Reading the edits to a minibinder against a UPF0250 protein

The target is SAMN02745752_02316, a UPF0250 protein from Gammaproteobacteria, and the binder is a helical miniprotein of 66 residues.

Target sequence: MQKPEANKQADQQNQSAATATSCAAENPPRIEFPCEYPIKVMGAAAPDFKACILDVLVQAETEYLHETVTVVDSKNGRFQSVRITIQAQSADHLSQLHEALRATGRVQMVL

Starting binder: MSKKIKKLKELFKKKKELIPDAFQKSFIDLLKEFREKAKTEEEEKKFEDDHSDLLDDAIETLEKLP

The two are predicted to dock like this:
Amino acid sequence: MQKPEANKQADQQNQSAATATSCAAENPPRIEFPCEYPIKVMGAAAPDFKACILDVLVQAETEYLHETVTVVDSKNGRFQSVRITIQAQSADHLSQLHEALRATGRVQMVL
Amino acid sequence: MSKKIKKLKELFKKKKELIPDAFQKSFIDLLKEFREKAKTEEEEKKFEDDHSDLLDDAIETLEKLP
């Protein structure tokens, strides 16, 4: 009984890594899941906007590449675009994430 | 009609199949908000000015799709 969960986690990690790497491409007309998918989340600028968006990703169980997170302020300062590459698991996953983002009331557009 | 809104509508119609279905809803909602809030030329200009950089970023993103 000393280490039964360690073997399961290692197997799960290997499977997730193997399946996540193959489908993030700009040219295909369709998205094949799972994949790394770049998103832009745009909404009214606020000091906590980036933190709000990242918290939604965590609550929606959406892994993302932390080094890809950038924030671009609009020229007039009214909007911010948070750019993030996420691990998209399915169309249902993206639908749930989109609904969670819009539910904050702070997201104007997700691309 | 607003020049940026017109361009965004055209790009969305062309490329909506390349966008996840879930994300298409935010485009539709933005265009609906424009129609509801921008009934006069002054309101259209204000809406476009207020959303100028958001519209530019959305247009640029859609133009980069194949």

The site spans the target's strands (Y37, I39, K40, M42, F79, S81 and Q108 to L111), a helical face (L94, S95, H98, R102) and loops (P28, P29, I31 and S74 to R78). All structures and binding outcomes here are computed, not measured. Each trial edits the best binder so far, called the incumbent, and is compared with it.

In terms of predicted binding, is P20H/S26I/D53N an improvement or a regression over the starting design? A regression. The variant cannot be placed reliably, so its contacts are unknown. In the incumbent, the loop residue P20 rests against target I31, Y37 and L94. S26 in helix 2 hydrogen-bonds to the backbone of target V110, and D53 in helix 3 to that of K75 and N76. Isoleucine lacks serine's hydroxyl and asparagine lacks aspartate's charge, but any of the edits could be responsible.

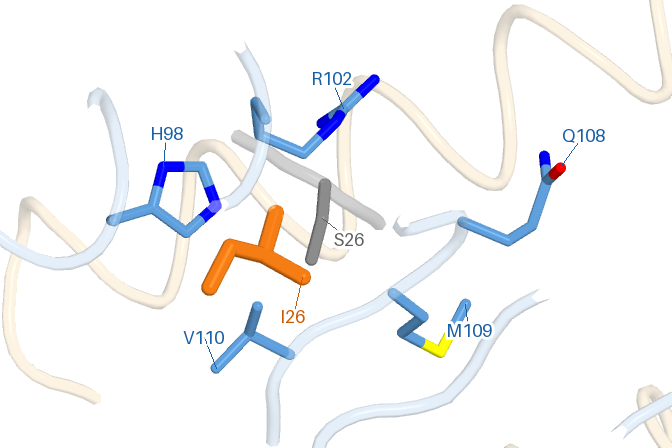
S26I near target H98, M109 and V110, with the variant laid onto the earlier pose, the old side chain gray, the new one orange and target residues blue. Here and below, any dashes link polar atoms that lie close in one sampled model; the description keeps to bonds found in a majority of the models.

How does L18Y/D50E/A58T look for binding? Promising: predicted binding improves, and this becomes the incumbent. In helix 1, Y18 lies against target P29 as leucine did, and aromatic rings often stack well on proline. In helix 3, E50 gives up aspartate's salt bridge to target R78, while T58 only grazes the target's M42, M109 and L111. The contacts show no clear source for the gain.

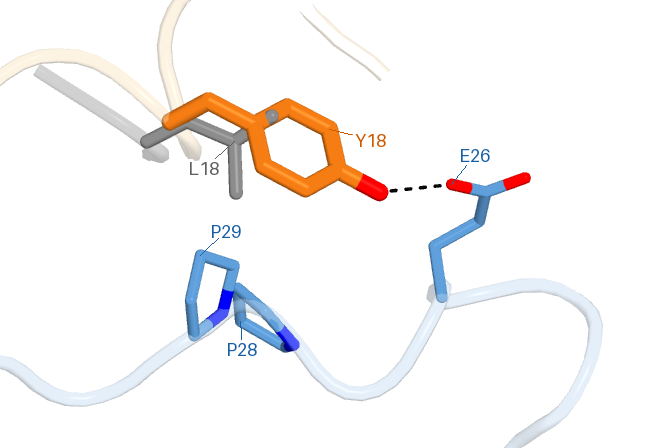
L18Y beside target E26, P28 and P29.

Does E17R/F23I/D53Y hurt binding? Yes, it is predicted to, and the pose shifts. F23 in helix 2 fills a largely hydrophobic patch of target Y37, I39, L94, H98, V110 and L111, of which isoleucine reaches only V110 and L111. Y53 trades aspartate's hydrogen bonds to the target's S74 to N76 loop for contact with M42, S74 and S81. R17 leaves target P28 and just brushes P29. The losses at 23 and 53 are the likeliest causes.

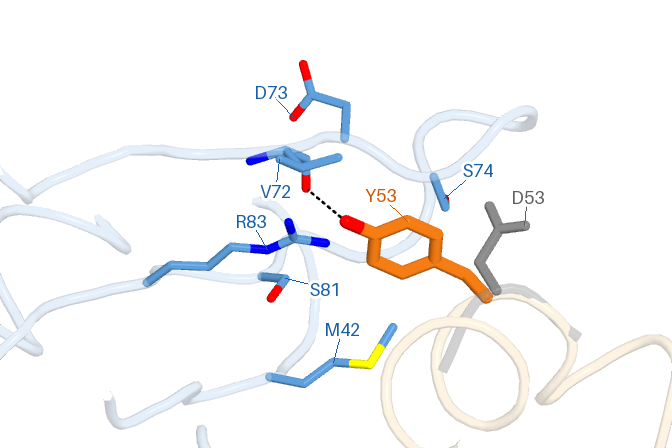
D53Y near target M42, S74 and S81, with the old binder laid onto the new pose.

Following F27V, how does the binder compare with the incumbent? It is predicted to bind better, and the edit is kept. Either side chain at this helix 2 position touches target M109. With valine, however, binder S26 gains a hydrogen bond to target H98, and binder T58 and L62 settle against target M109 and L111, respectively. The smaller residue probably lets its neighbours sit closer.

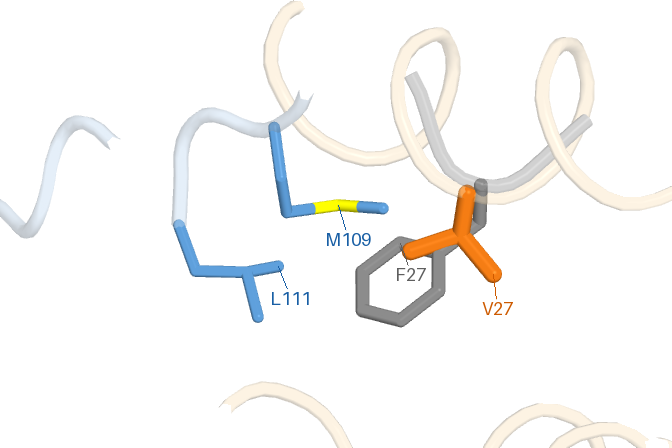
F27V beside target M109 and L111.

Is A22L an improvement or a regression in predicted binding? A large regression. Near the start of helix 2, leucine keeps alanine's contact with target S95 and adds both contact and a backbone hydrogen bond with H98. Yet binder I19 loses target L111, P20 loses L94, and F23 loses I39. The extra bulk seems to prop this segment away from the hydrophobic patch.

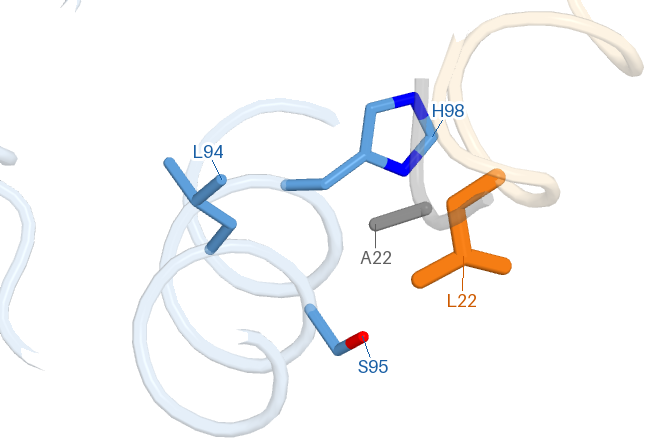
A22L beside target L94, S95 and H98.

How does P20T/V27F/E50D look? Poor; modelled binding deteriorates sharply. T20 loses proline's contact with target Y37 and only skims L94. F27 still touches target M109, and D50 recovers the salt bridge to target R78, which evidently cannot rescue the variant. Undoing the helpful F27V probably contributes, as may replacing a rigid, nonpolar proline with a polar residue.

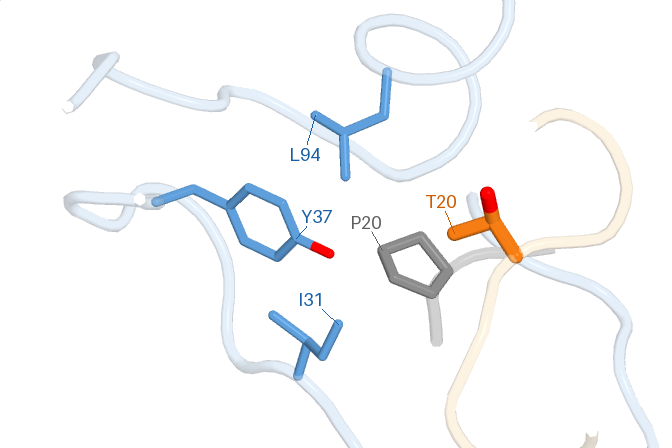
P20T beside target I31, Y37 and L94.

Does L54Y hurt binding? Yes, the predicted harm is large. L54 in helix 3 sits among target M42, F79 and Q108. Tyrosine keeps these partners, reaches M109 and hydrogen-bonds to Q108, while binder D57 gains a salt bridge to target R83. These contacts do not explain the loss, though the ring may fit the space poorly.

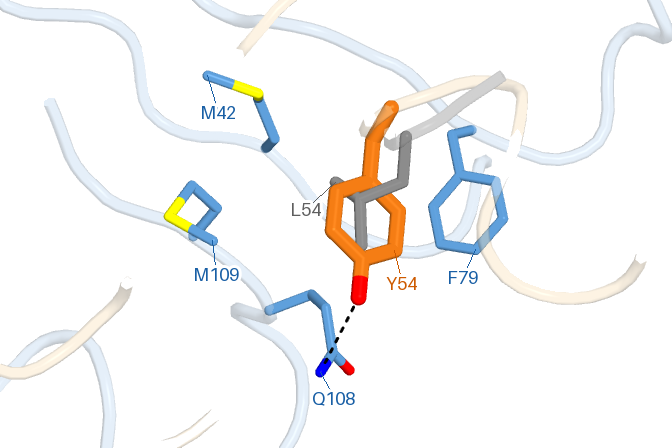
L54Y among target M42, F79, Q108 and M109.

With P20A/F23L, how does the binder compare? It is expected to bind worse than the incumbent. A20 stays against target Y37 and adds a backbone hydrogen bond to it, but lets go of L94. L23 no longer reaches target I39 or L94. Both edits shrink nonpolar side chains over the same patch, which suggests that it is left underfilled.

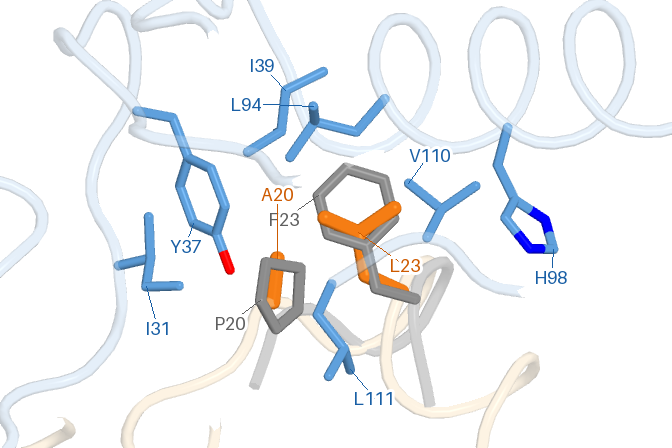
F23L and P20A with target I31, Y37, I39, L94, H98, V110 and L111.

Is L54W an improvement or a regression? A large regression in predicted binding. Tryptophan keeps target F79 and Q108 but exchanges M42 for M109. Binder D53 also loses its hydrogen bond to the backbone of target K75, and binder T58 moves from target M109 to L111. Tyrosine and tryptophan have each been tested alone here, and their results suggest that a large ring disturbs the seating of helix 3.

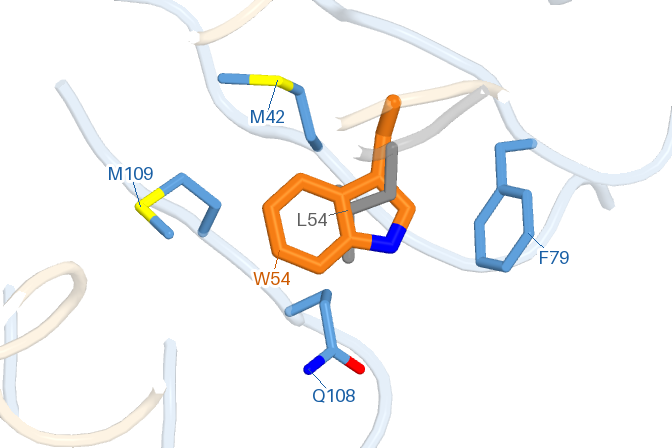
L54W among target M42, F79, Q108 and M109.

How does F23I/E50P/L54I look? Poor, with a steep fall in computed binding. I23 retains only target L111, and the nearby binder residues I19, P20 and A22 lose contacts too. P50 is as marginal to the interface as glutamate was, though proline may strain helix 3. I54 keeps leucine's partners and adds target M109. The emptied hydrophobic patch is the most visible damage, but the edits cannot be separated.

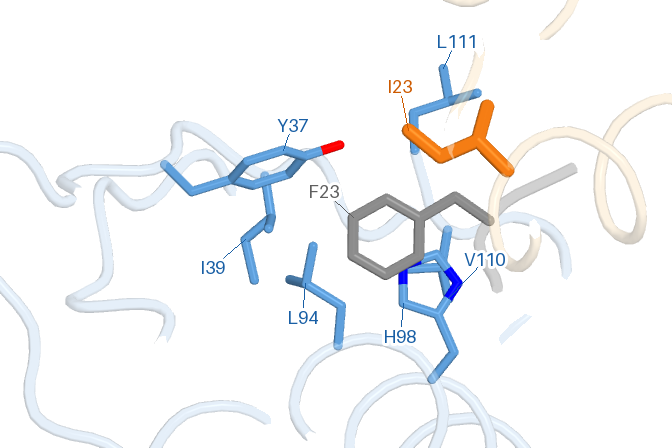
F23I with target Y37, I39, L94, H98, V110 and L111.

Does K25Q/S26P/D57Q hurt binding? Yes, severely, according to the prediction. P26 touches target H98 and M109 but loses serine's hydrogen bonds to H98 and the V110 backbone, and it may distort helix 2. Neutral Q57 in helix 3 stays against target M42 but forfeits the salt bridge to K40. Position 25 makes only faint contact either way, so the lost polar links are the more plausible explanation.

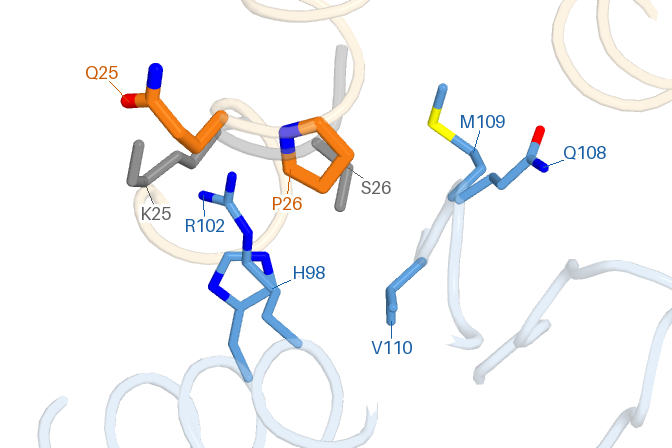
S26P and K25Q near target H98, R102, M109 and V110.

Following E17K/T58I, where does the binder stand? It is predicted to bind better and takes over as the incumbent. I58 adds target M42 to threonine's contact with M109, and a fully nonpolar side chain should suit these methionines. Residue 17 merely shifts its light touch from target P28 to P29. Binder D53 gains contact with target N76, while S26 loses its bond to H98. T58I is the more apparent contributor, although it is not tested alone.

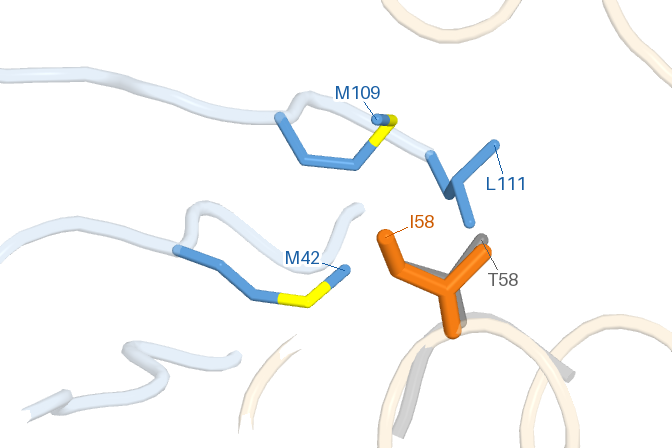
T58I beside target M42, M109 and L111.

Is K17E/P20V/A22E an improvement or a regression? A large predicted regression, with no dependable binding geometry to inspect. The incumbent's P20 lies against target I31, Y37 and L94, and its A22 against L94 and S95. A long, charged residue at 22 may crowd the interface as leucine seemed to, but losing the proline or reversing the charge at 17 could also matter.

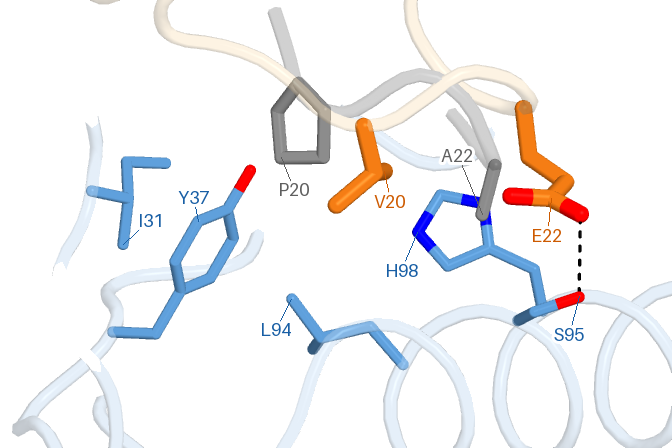
A22E and P20V with target I31, Y37, L94, S95 and H98.

How does H51Y/E63K/P66Q look? Promising: modelled binding improves, and all three edits are carried forward. In helix 3, histidine only grazes target F79, whereas Y51 rests against it, a natural pairing of aromatic rings. Binder L30 and E33 also engage target Q108, the latter through a hydrogen bond. Positions 63 and 66 make no lasting target contact before or after, so tyrosine is the likeliest contributor, though indirect effects remain possible.

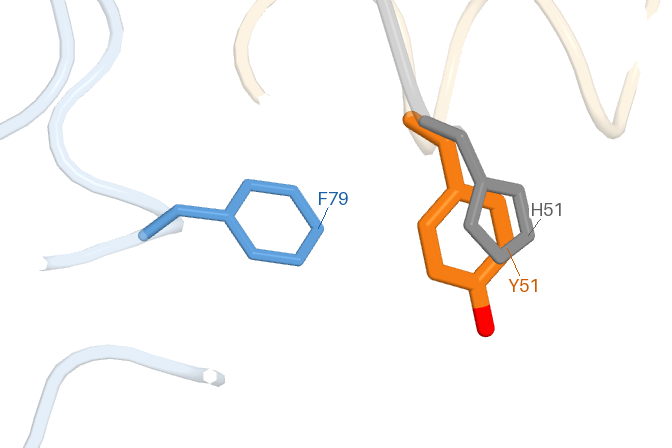
H51Y beside target F79.

Does E33R/D53Y hurt binding? Yes, by a wide predicted margin. R33 in helix 2 still hydrogen-bonds to target Q108 and now reaches its backbone too. Y53 stays against target S74 and K75 but loses all of aspartate's hydrogen bonds to that loop, and binder L54 parts from target F79. The earlier D53Y variant shows these same losses, which points toward position 53 without clearing E33R.

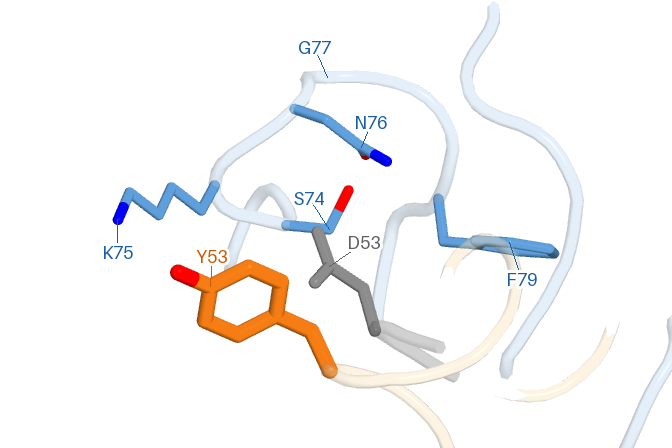
D53Y beside target S74, K75, N76, G77 and F79.

Following K17T/Y51I, how does the binder compare? It is predicted to bind far worse, and its position on the target is uncertain. In the incumbent, K17 lies against target P28 and Y51 against F79. Both replacements are shorter and branch near the backbone, so either may fall short of its partner.

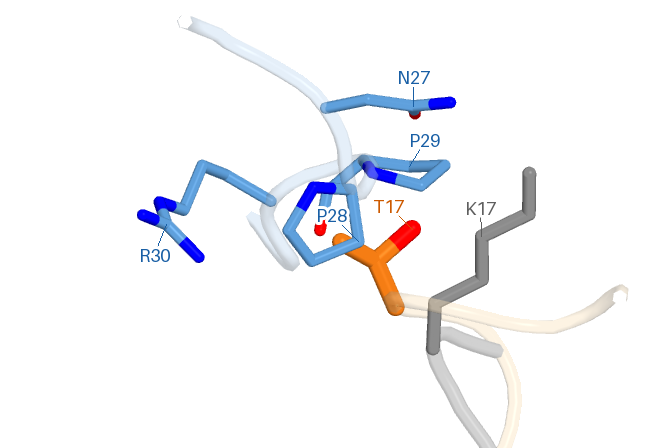
K17T near target N27, P28, P29 and R30, with the variant laid onto the earlier pose.

The best design overall is the one that emerges from H51Y/E63K/P66Q, carrying E17K/L18Y/F27V/D50E/H51Y/A58I/E63K/P66Q relative to the start. Its predicted binding is far better than the starting design's, and its interface is modelled with confidence.

Final binder: MSKKIKKLKELFKKKKKYIPDAFQKSVIDLLKEFREKAKTEEEEKKFEDEYSDLLDDIIETLKKLQ

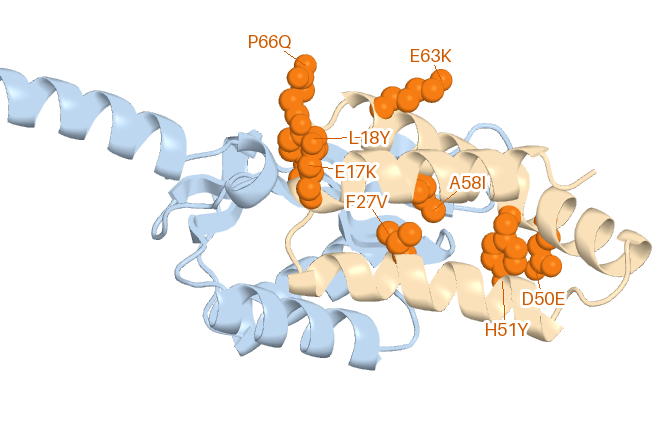
The whole final complex, with the target pale blue, the binder pale orange and side chains that differ from the start as orange spheres.

For this target, the predictions favor P20 and F23 filling the hydrophobic patch around target L94, with small residues nearby: alanine at 22 and valine at 27. On helix 3 they favor leucine at 54 between target M42 and F79, isoleucine at 58 against the methionines, and tyrosine at 51 against F79. Tyrosine at 18 suits target P29. Of these preferences, only those at 22, 27 and 54 rest on single edits.

The favored designs also keep polar links from binder S26 to the target's V110 backbone, D53 to the S74 to N76 loop, D57 to K40, and D29 to R102, though the last is untested. The predictions argue against bulk at 22 and 27, large rings at 54 and, less directly, shrinking F23 or replacing P20 or D53. An added hydrogen bond or salt bridge is no guarantee of better predicted binding, especially when it comes at the cost of the surrounding fit.